# Reshaping a minibinder against brefeldin A-inhibited guanine nucleotide-exchange protein 1-like

Target sequence: MVVRCIAQMVNSQARNIRSGWKNIFSVFHLAASDSDKSIVELAFHTTGHVINELYPNHFSIMIDSFQDAVKTLSEFACNSNFPSISMDSISLIKSCADCIHRKPQVCLNLNKYMKLFDL

Starting binder: SLFEEVKKEAPKDAKVYISDKVKMIEYEKDGILYPYIFFGKPKDSDIFLAIPLPNPSEEQLEAILDIVKLFE

The predicted pose of the binder on its target:
Amino acid sequence: MVVRCIAQMVNSQARNIRSGWKNIFSVFHLAASDSDKSIVELAFHTTGHVINELYPNHFSIMIDSFQDAVKTLSEFACNSNFPSISMDSISLIKSCADCIHRKPQVCLNLNKYMKLFDL
Amino acid sequence: SLFEEVKKEAPKDAKVYISDKVKMIEYEKDGILYPYIFFGKPKDSDIFLAIPLPNPSEEQLEAILDIVKLFE
């Protein structure tokens, strides 16, 4: 239920959401490993909507949640139960990388990410 | 740096790619491919992507390479 409520809010109100993106992506990150196809698809399509709608023109608002977005997309990519979503997630990660490449003055601290991957 | 930390933890046979704008470390562990792609930015040289892929398909491998090519 939480995933469906948050997805409905994001799909209808994405451009009006100014904060809380880290928490929103964390919900979709959890949903990305769900076995329920409808939950995985909803979370993925909503995540993709956000990337496609907000990263081109509103990245300054989104930059603090960039790491959470990439981690979420990586979880979709890692889910071998949904191979088409996995491929589409890699394409979305490419879009995120392109956004960072085009905005080189933006500073990201990714050191926390190393601990999350348990290397 | 994160690149050096990942390289330290990677197996000795990890594939390493280094260019002016991007670095990549790639290895397989327990059937999962771990491509780590690092973007060299002046202030934050440790911007990176990690895309673990269980038993990756040829299409997935090509998509990973396409990400690296953005910076060439």
């Amino acid at each position: 239920m939480v995933v469906r409520c948050i997805a409905q809010m994001v799909n209808s109100q994405a451009r009006n959401i100014r904060s809380g993106w880290k928490n929103i992506f964390s919900v979709f990150h959890l949903a990305a490993s769900d076995s329920d196809k409808s939950i995985v698809e909803l979370a993925f399509h909503t995540t993709g909507h956000v990337i496609n709608e907000l990263y081109p023109n509103h990245f300054s608002i989104m930059i603090d949640s960039f790491q959470d977005a990439v981690k979420t997309l990586s979880e979709f990519a890692c889910n071998s139960n949904f191979p088409s979503i996995s491929m589409d997630s890699i394409s979305l990660i490419k879009s995120c990388a392109d956004c960072i490449h085009r905005k080189p003055q933006v500073c990201l601290n990714l050191n926390k990410y190393m601990k999350l991957f348990d290397l | 740096s994160l690149f050096e930390e990942v390289k330290k933890e990677a197996p000795k046979d990890a594939k390493v790619y280094i260019s002016d704008k991007v670095k990549m470390i790639e290895y397989e562990k327990d059937g999962i491919l771990y491509p780590y792609i690092f973007f060299g930015k002046p202030k934050d040289s440790d911007i990176f992507l990690a895309i673990p892929l269980p038993n990756p398909s040829e299409e997935q491998l090509e998509a990973i390479l396409d990400i690296v090519k953005l910076f060439e």

The target is brefeldin A-inhibited guanine nucleotide-exchange protein 1-like, possibly one domain of it. The site is mostly helical, mixing nonpolar residues such as I90, I93 and A97 with polar ones such as K94, D98 and H101. The 72-residue binder covers it mainly with its fourth strand and second helix, while its first helix reaches target L110 and M114.

All structures and binding effects here are computed, not measured, and may be mistaken. Each candidate is made from and compared with the reference, the best design so far.

## 1. K41N and L70I

Following K41N and L70I, this binder is predicted to bind about as tightly as the starting design. Loop residue N41 picks up target C107, while I70 in the second helix keeps target K94 and D98 but loses A97. The binder shifts, giving up a backbone hydrogen bond to target S74 among other contacts. Gains and losses may cancel, and neither change is kept.

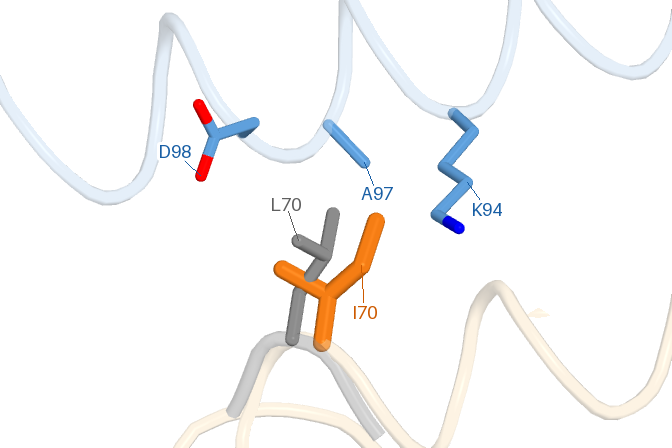
L70I beside target K94, A97 and D98, with the old side chain gray, the new one orange and target residues blue. Here and below, any dashes link polar atoms that lie close in one sampled model; the description keeps to bonds found in a majority of the models.

## 2. K43E

Under K43E, modelled binding is essentially unaffected. This loop position has no stable contact as lysine or glutamate, which probably explains why reversing its charge matters so little. The reference stays.

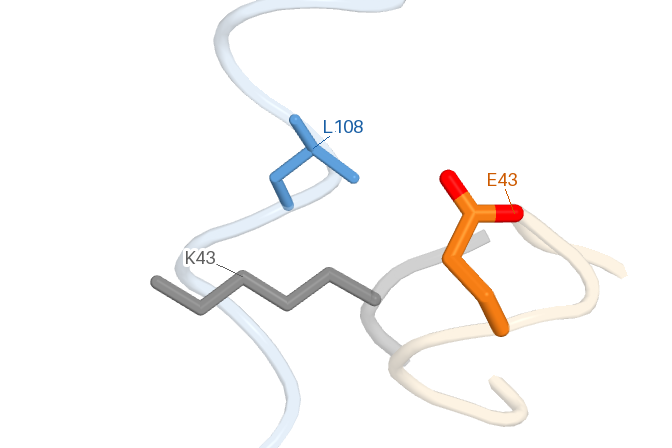
K43E near target L108, with the old binder overlaid on the new pose.

## 3. E5R

With E5R, computed binding holds steady versus the reference. The first-helix glutamate has no lasting partner, and the longer arginine only grazes target L119. The binder shifts and sheds some packing against target I90, K94 and I100, at no evident cost. The change is dropped.

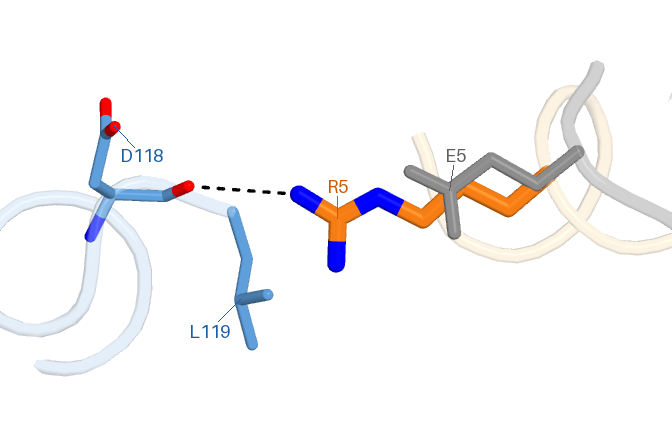
E5R near target D118 and L119, with the old binder overlaid on the new pose.

## 4. P35V and P54R

Following P35V and P54R, this binder is expected to bind more tightly, and it becomes the reference. In the fourth strand, R54 retains proline's contact with target C78 and adds a salt bridge to target E75. Position 35, in the third strand, has no steady contact either way.

The pose also moves, and binder Q60 gains a hydrogen bond to the backbone of target A77. The charge pair is one plausible contributor, but replacing prolines also frees the backbone, and neither change can take sole credit.

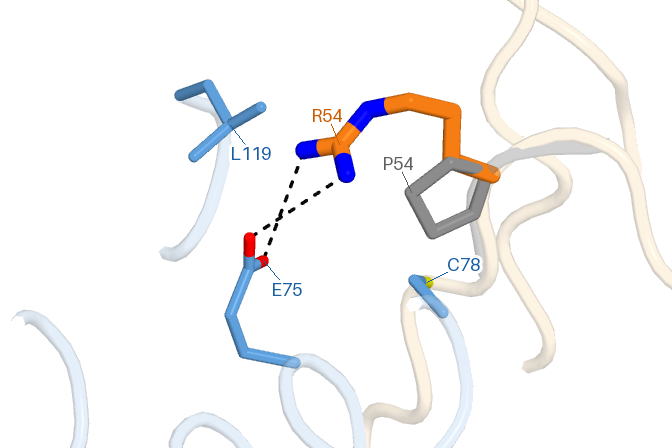
P54R with target E75, C78 and L119, the old binder overlaid on the new pose.

## 5. S45V

Under S45V, predicted binding is about the same. The loop serine skims target C107, whereas valine rests against target L108. That nonpolar pairing may be offset by binder L49 leaving target V70. Serine stays.

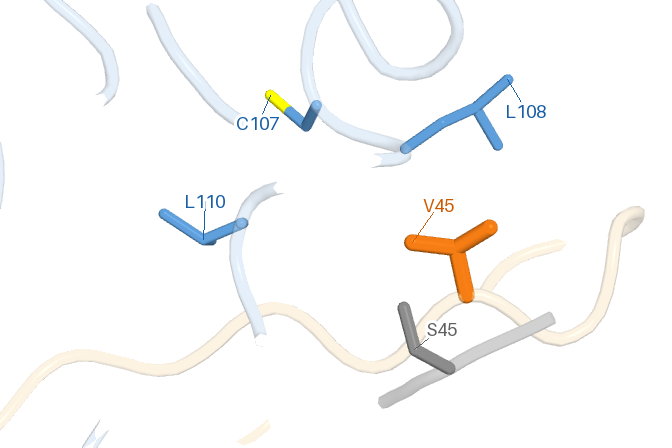
S45V beside target C107, L108 and L110.

## 6. E5I and E59D

With E5I and E59D, modelled binding stays level with the reference. Position 5 has no stable contact before or after. In the second helix, aspartate keeps glutamate's charge and, although shorter, still reaches target M87. Neither change is carried forward.

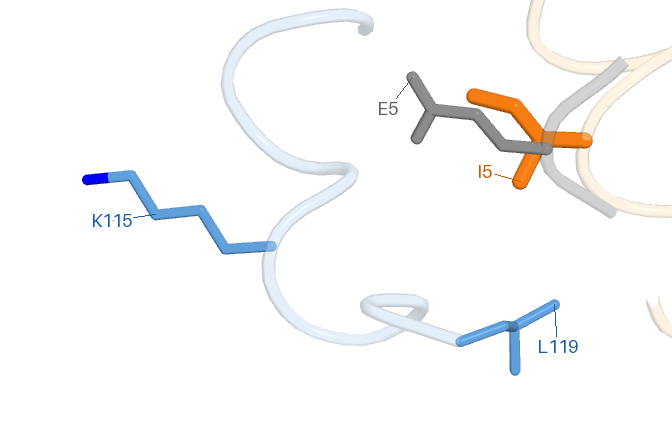
E5I near target K115 and L119.

## 7. K41R and I47L

Following K41R and I47L, this binder is predicted to hold the target about as tightly as the reference. Both changes lie in a loop. Arginine turns a glancing contact with target H101 into a hydrogen bond, and leucine keeps target I100 while adding C107 and L110. Extra contacts alone do not ensure a better prediction, and the reference stands.

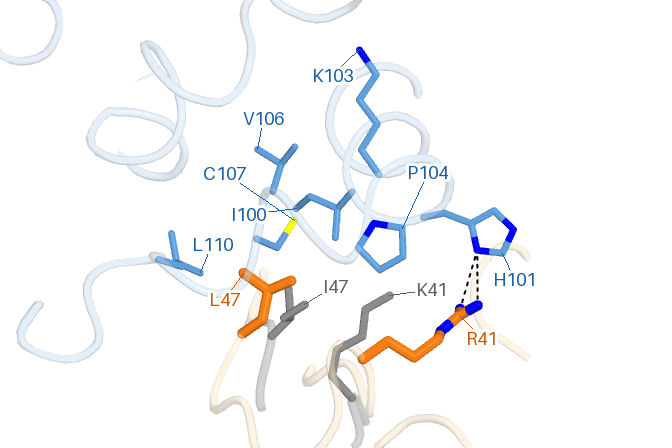
I47L and K41R among target residues including I100, H101, C107 and L110.

## 8. Y34V and R54P

Under Y34V and R54P, computed binding is largely unaffected. Third-strand position 34 loses a faint contact with target L119. Restoring P54 removes the salt bridge to target E75, but binder A50 regains its backbone hydrogen bond to target S74. The bridge therefore seems dispensable here, perhaps because other contacts compensate. The reference keeps Y34 and R54.

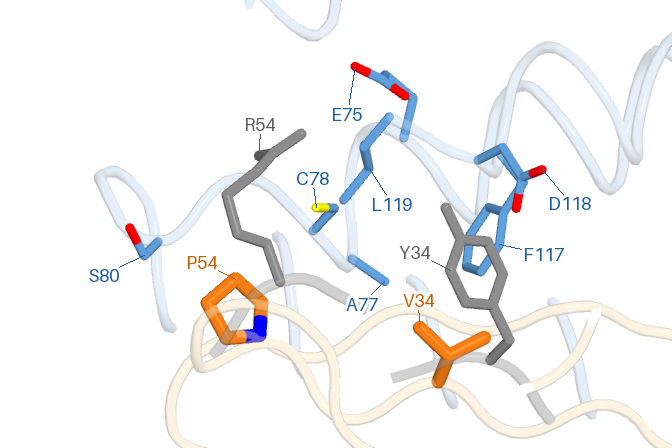
R54P and Y34V with target residues including E75, C78 and L119.

## 9. K29Y and R54F

With K29Y and R54F, predicted binding deteriorates versus the reference, and both are discarded. No reliable pose emerges, so the new contacts are unknown. Phenylalanine cannot form arginine's salt bridge to target E75, but neither can the proline tolerated in candidate 8. The cause could be the ring's bulk, or the change at second-strand K29, which has no steady target contact in the reference.

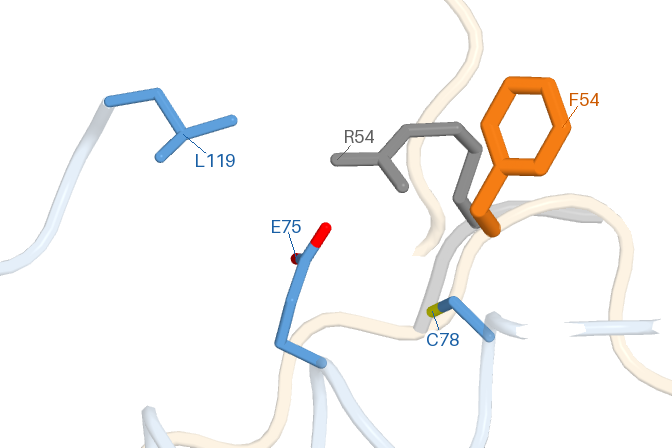
R54F near target E75, C78 and L119, with the candidate placed on the reference pose.

## 10. L70I

Following L70I, this binder is expected to bind more tightly, and it becomes the reference. Leucine lies against target K94 and D98, while isoleucine lies against K94 and H101. Branching closer to the backbone may fit this stretch of target helix better. The same change brings no gain in candidate 1, so its value appears to depend on context: there it comes with K41N and lacks V35 and R54.

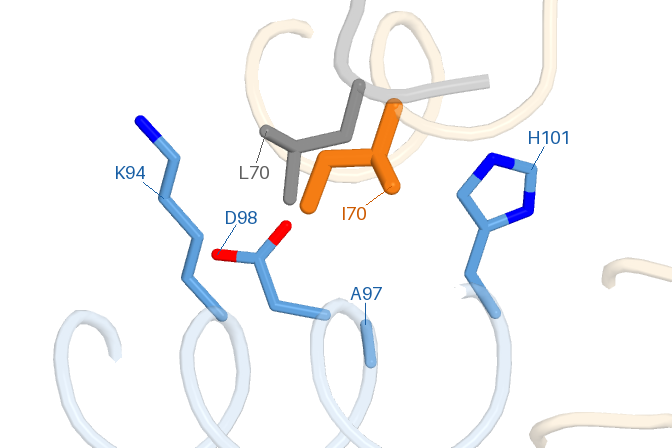
L70I beside target K94, A97, D98 and H101.

## 11. L53G and F71H

Under L53G and F71H, modelled binding is much worse, and the reference stays. There is no trustworthy pose to inspect. In the reference, fourth-strand L53 only brushes target S74, A77 and C78, while second-helix F71 rests on target A97 and H101. Glycine may loosen the strand, and histidine offers a smaller, more polar ring, but their effects cannot be separated.

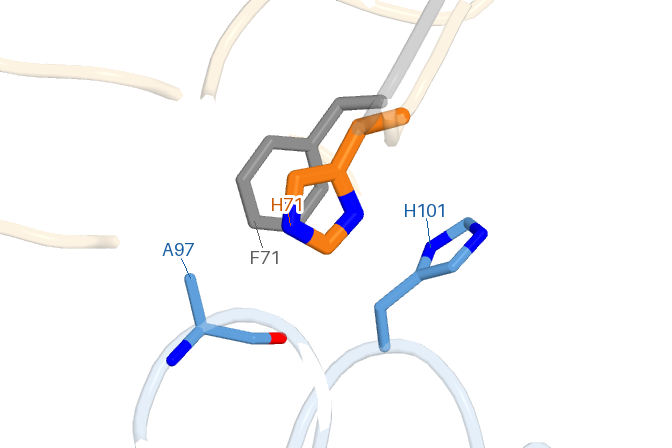
F71H near target A97 and H101, with the candidate placed on the reference pose.

## 12. E28Y

With E28Y, computed binding improves over the reference, and the change is kept. Neither side chain at this second-strand position makes steady contact with the target. Binder I70 gains packing against target A97, which suggests an indirect effect, though the contacts do not reveal how it arises.

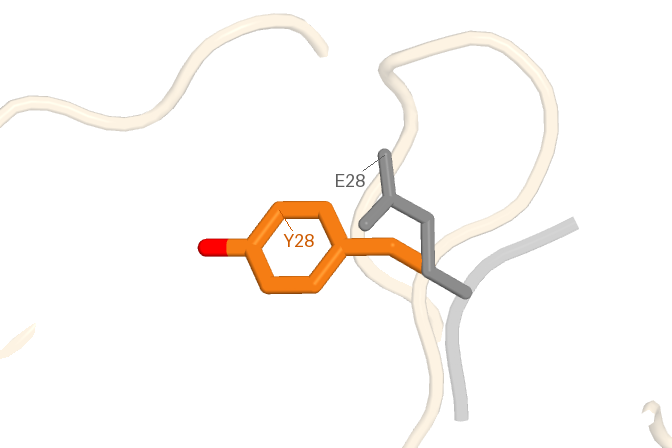
E28Y, with no target residue close enough to draw.

## 13. L53W and F71Y

Following L53W and F71Y, this binder is predicted to bind less tightly. Tryptophan presses on target A77, C78 and I90, which leucine only skims. Tyrosine retains the ring contacts with target A97 and H101 and adds hydrogen bonds to A97 and D98.

However, the pose shifts, and binder L49, I51 and P52 lose their respective contacts with target F66, I93 and S74. The local gains may come at the expense of the rest of the strand. Both changes are dropped.

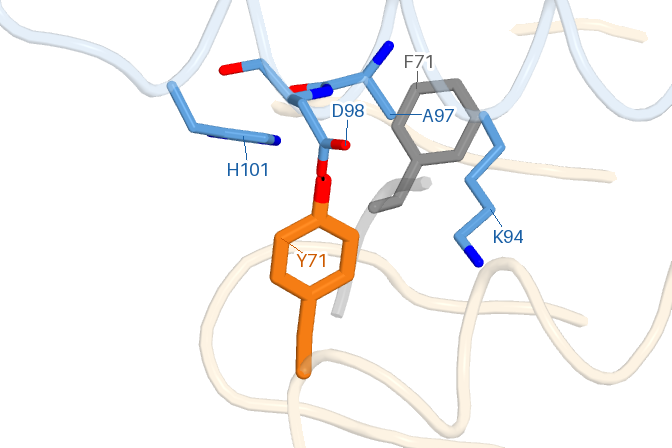
F71Y with target K94, A97, D98 and H101, the old binder overlaid on the new pose.

## 14. L53F

Under L53F, predicted binding is far worse, so leucine stays. Like tryptophan, phenylalanine makes fuller contact with target A77, C78 and I90. Meanwhile binder I51, P52 and R54 lose their packing on target I93, S74 and C78. This candidate isolates position 53 and suggests that a rigid ring there disturbs how its neighbours sit. Size alone is not a full explanation, since the larger tryptophan, paired with F71Y, costs less.

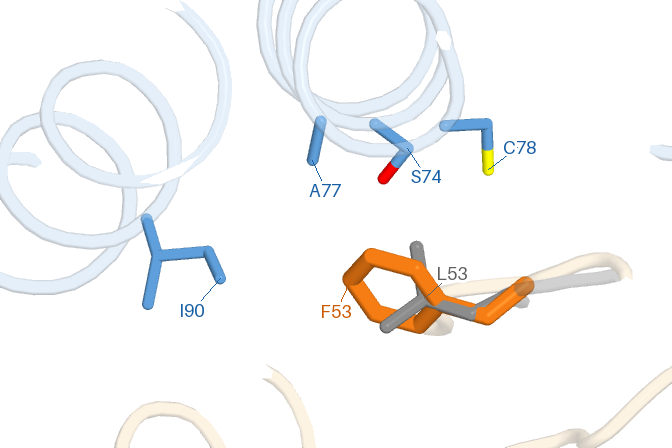
L53F with target S74, A77, C78 and I90, the old binder overlaid on the new pose.

## 15. K21R and P52E

With K21R and P52E, modelled binding improves greatly, making this the new reference. Loop position 21 has no lasting contact in either form. In the fourth strand, position 52 trades target S74 for F117.

The first helix also engages further, with L2 reaching target L116 and F117, and binder V6 reaching F117 too, although some packing on target I93 and I100 is lost. Removing proline may let the binder settle around this nonpolar target loop, but a contribution from K21R cannot be excluded.

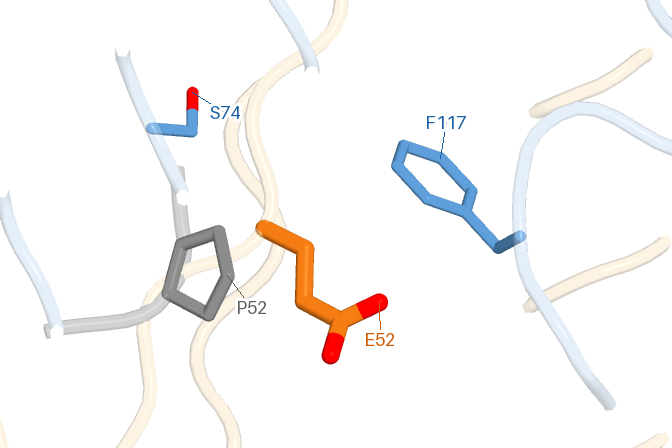
P52E with target S74 and F117.

## 16. I51L and R54E

Following I51L and R54E, this binder is expected to bind much less tightly, and neither change is kept. Leucine firms up a light fourth-strand contact with target I93, but E54 loses arginine's contacts with both target E75 and C78. The pose shifts, and binder L2 and V6 leave target F117. Repulsion between the two glutamates could explain why this fares worse than the return to proline, though I51L may share responsibility.

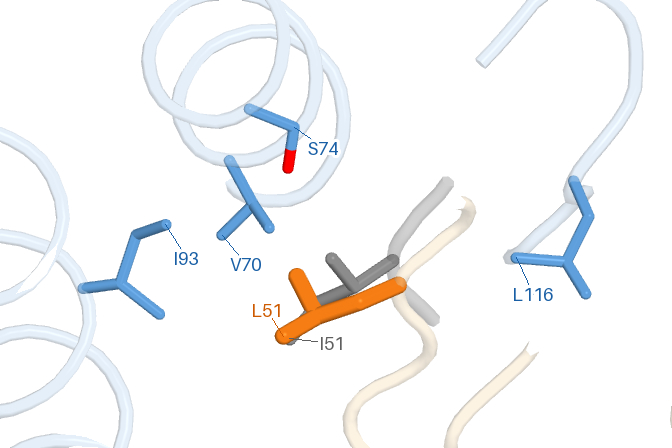
I51L among target V70, S74, I93 and L116.

## 17. V6A

Under V6A, computed binding is about unchanged. In the first helix, valine lies against target F117 and L119, whereas the smaller alanine just grazes L119. New contacts, including a salt bridge from binder E9 to target K115, may make up the difference. The reference keeps valine.

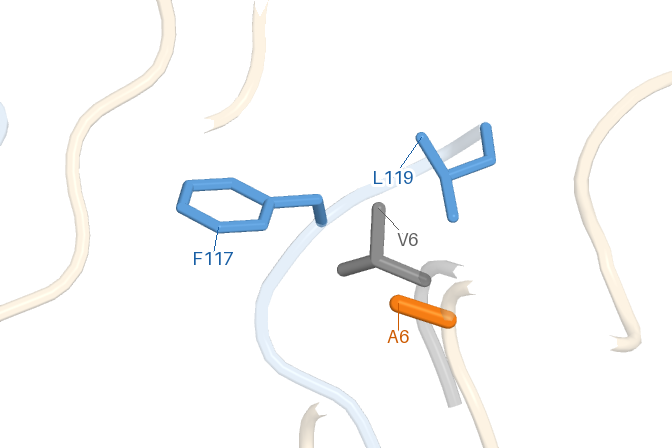
V6A beside target F117 and L119.

## The final design

Candidate 15 is the best overall and is predicted to bind far better than the start, with a confidently modelled interface. It carries K21R, E28Y, P35V, P52E, P54R and L70I.

Final sequence: SLFEEVKKEAPKDAKVYISDRVKMIEYYKDGILYVYIFFGKPKDSDIFLAIELRNPSEEQLEAILDIVKIFE

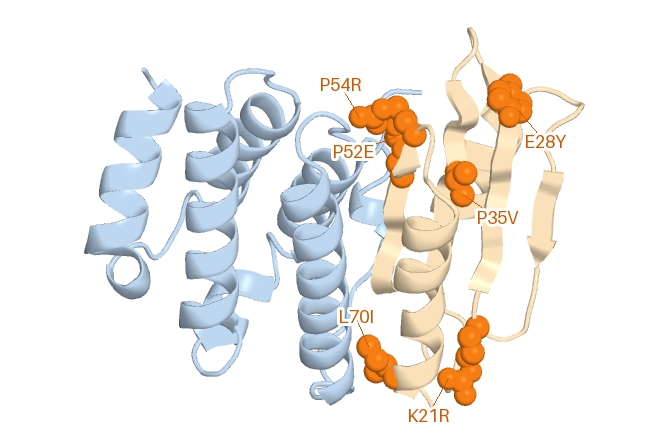
The final complex, with the target pale blue, the binder pale orange and side chains that differ from the start as orange spheres.

## What this target wants from a binder

The predictions favor broad nonpolar coverage. Binder L2, V6, Y36, F38 and A50 bring aliphatic and aromatic side chains to the target loop around F117. Binder L49 covers target F66 and V70, and binder I64 covers target I90 and I93. At binder position 70, isoleucine is preferred to leucine in the later background, facing target A97, D98 and H101.

Polar partners complete the modelled interface: binder Q60 hydrogen-bonds to target A77 and S86, binder D66 pairs with target K94, and binder R54 pairs with target E75. Arginine or proline is tolerated at 54, whereas candidates with phenylalanine or glutamate there, each alongside another change, fare worse. Glutamate at 52 is favored together with R21, and Y28 helps without a steady contact of its own.

The predictions also favor keeping leucine at binder position 53 and avoiding aromatic rings there, and possibly glycine. Phenylalanine remains the cautious choice at 71, where no replacement is tested alone. Above all, they favor a well-seated fourth strand over a larger side chain that gains contacts at its neighbours' expense.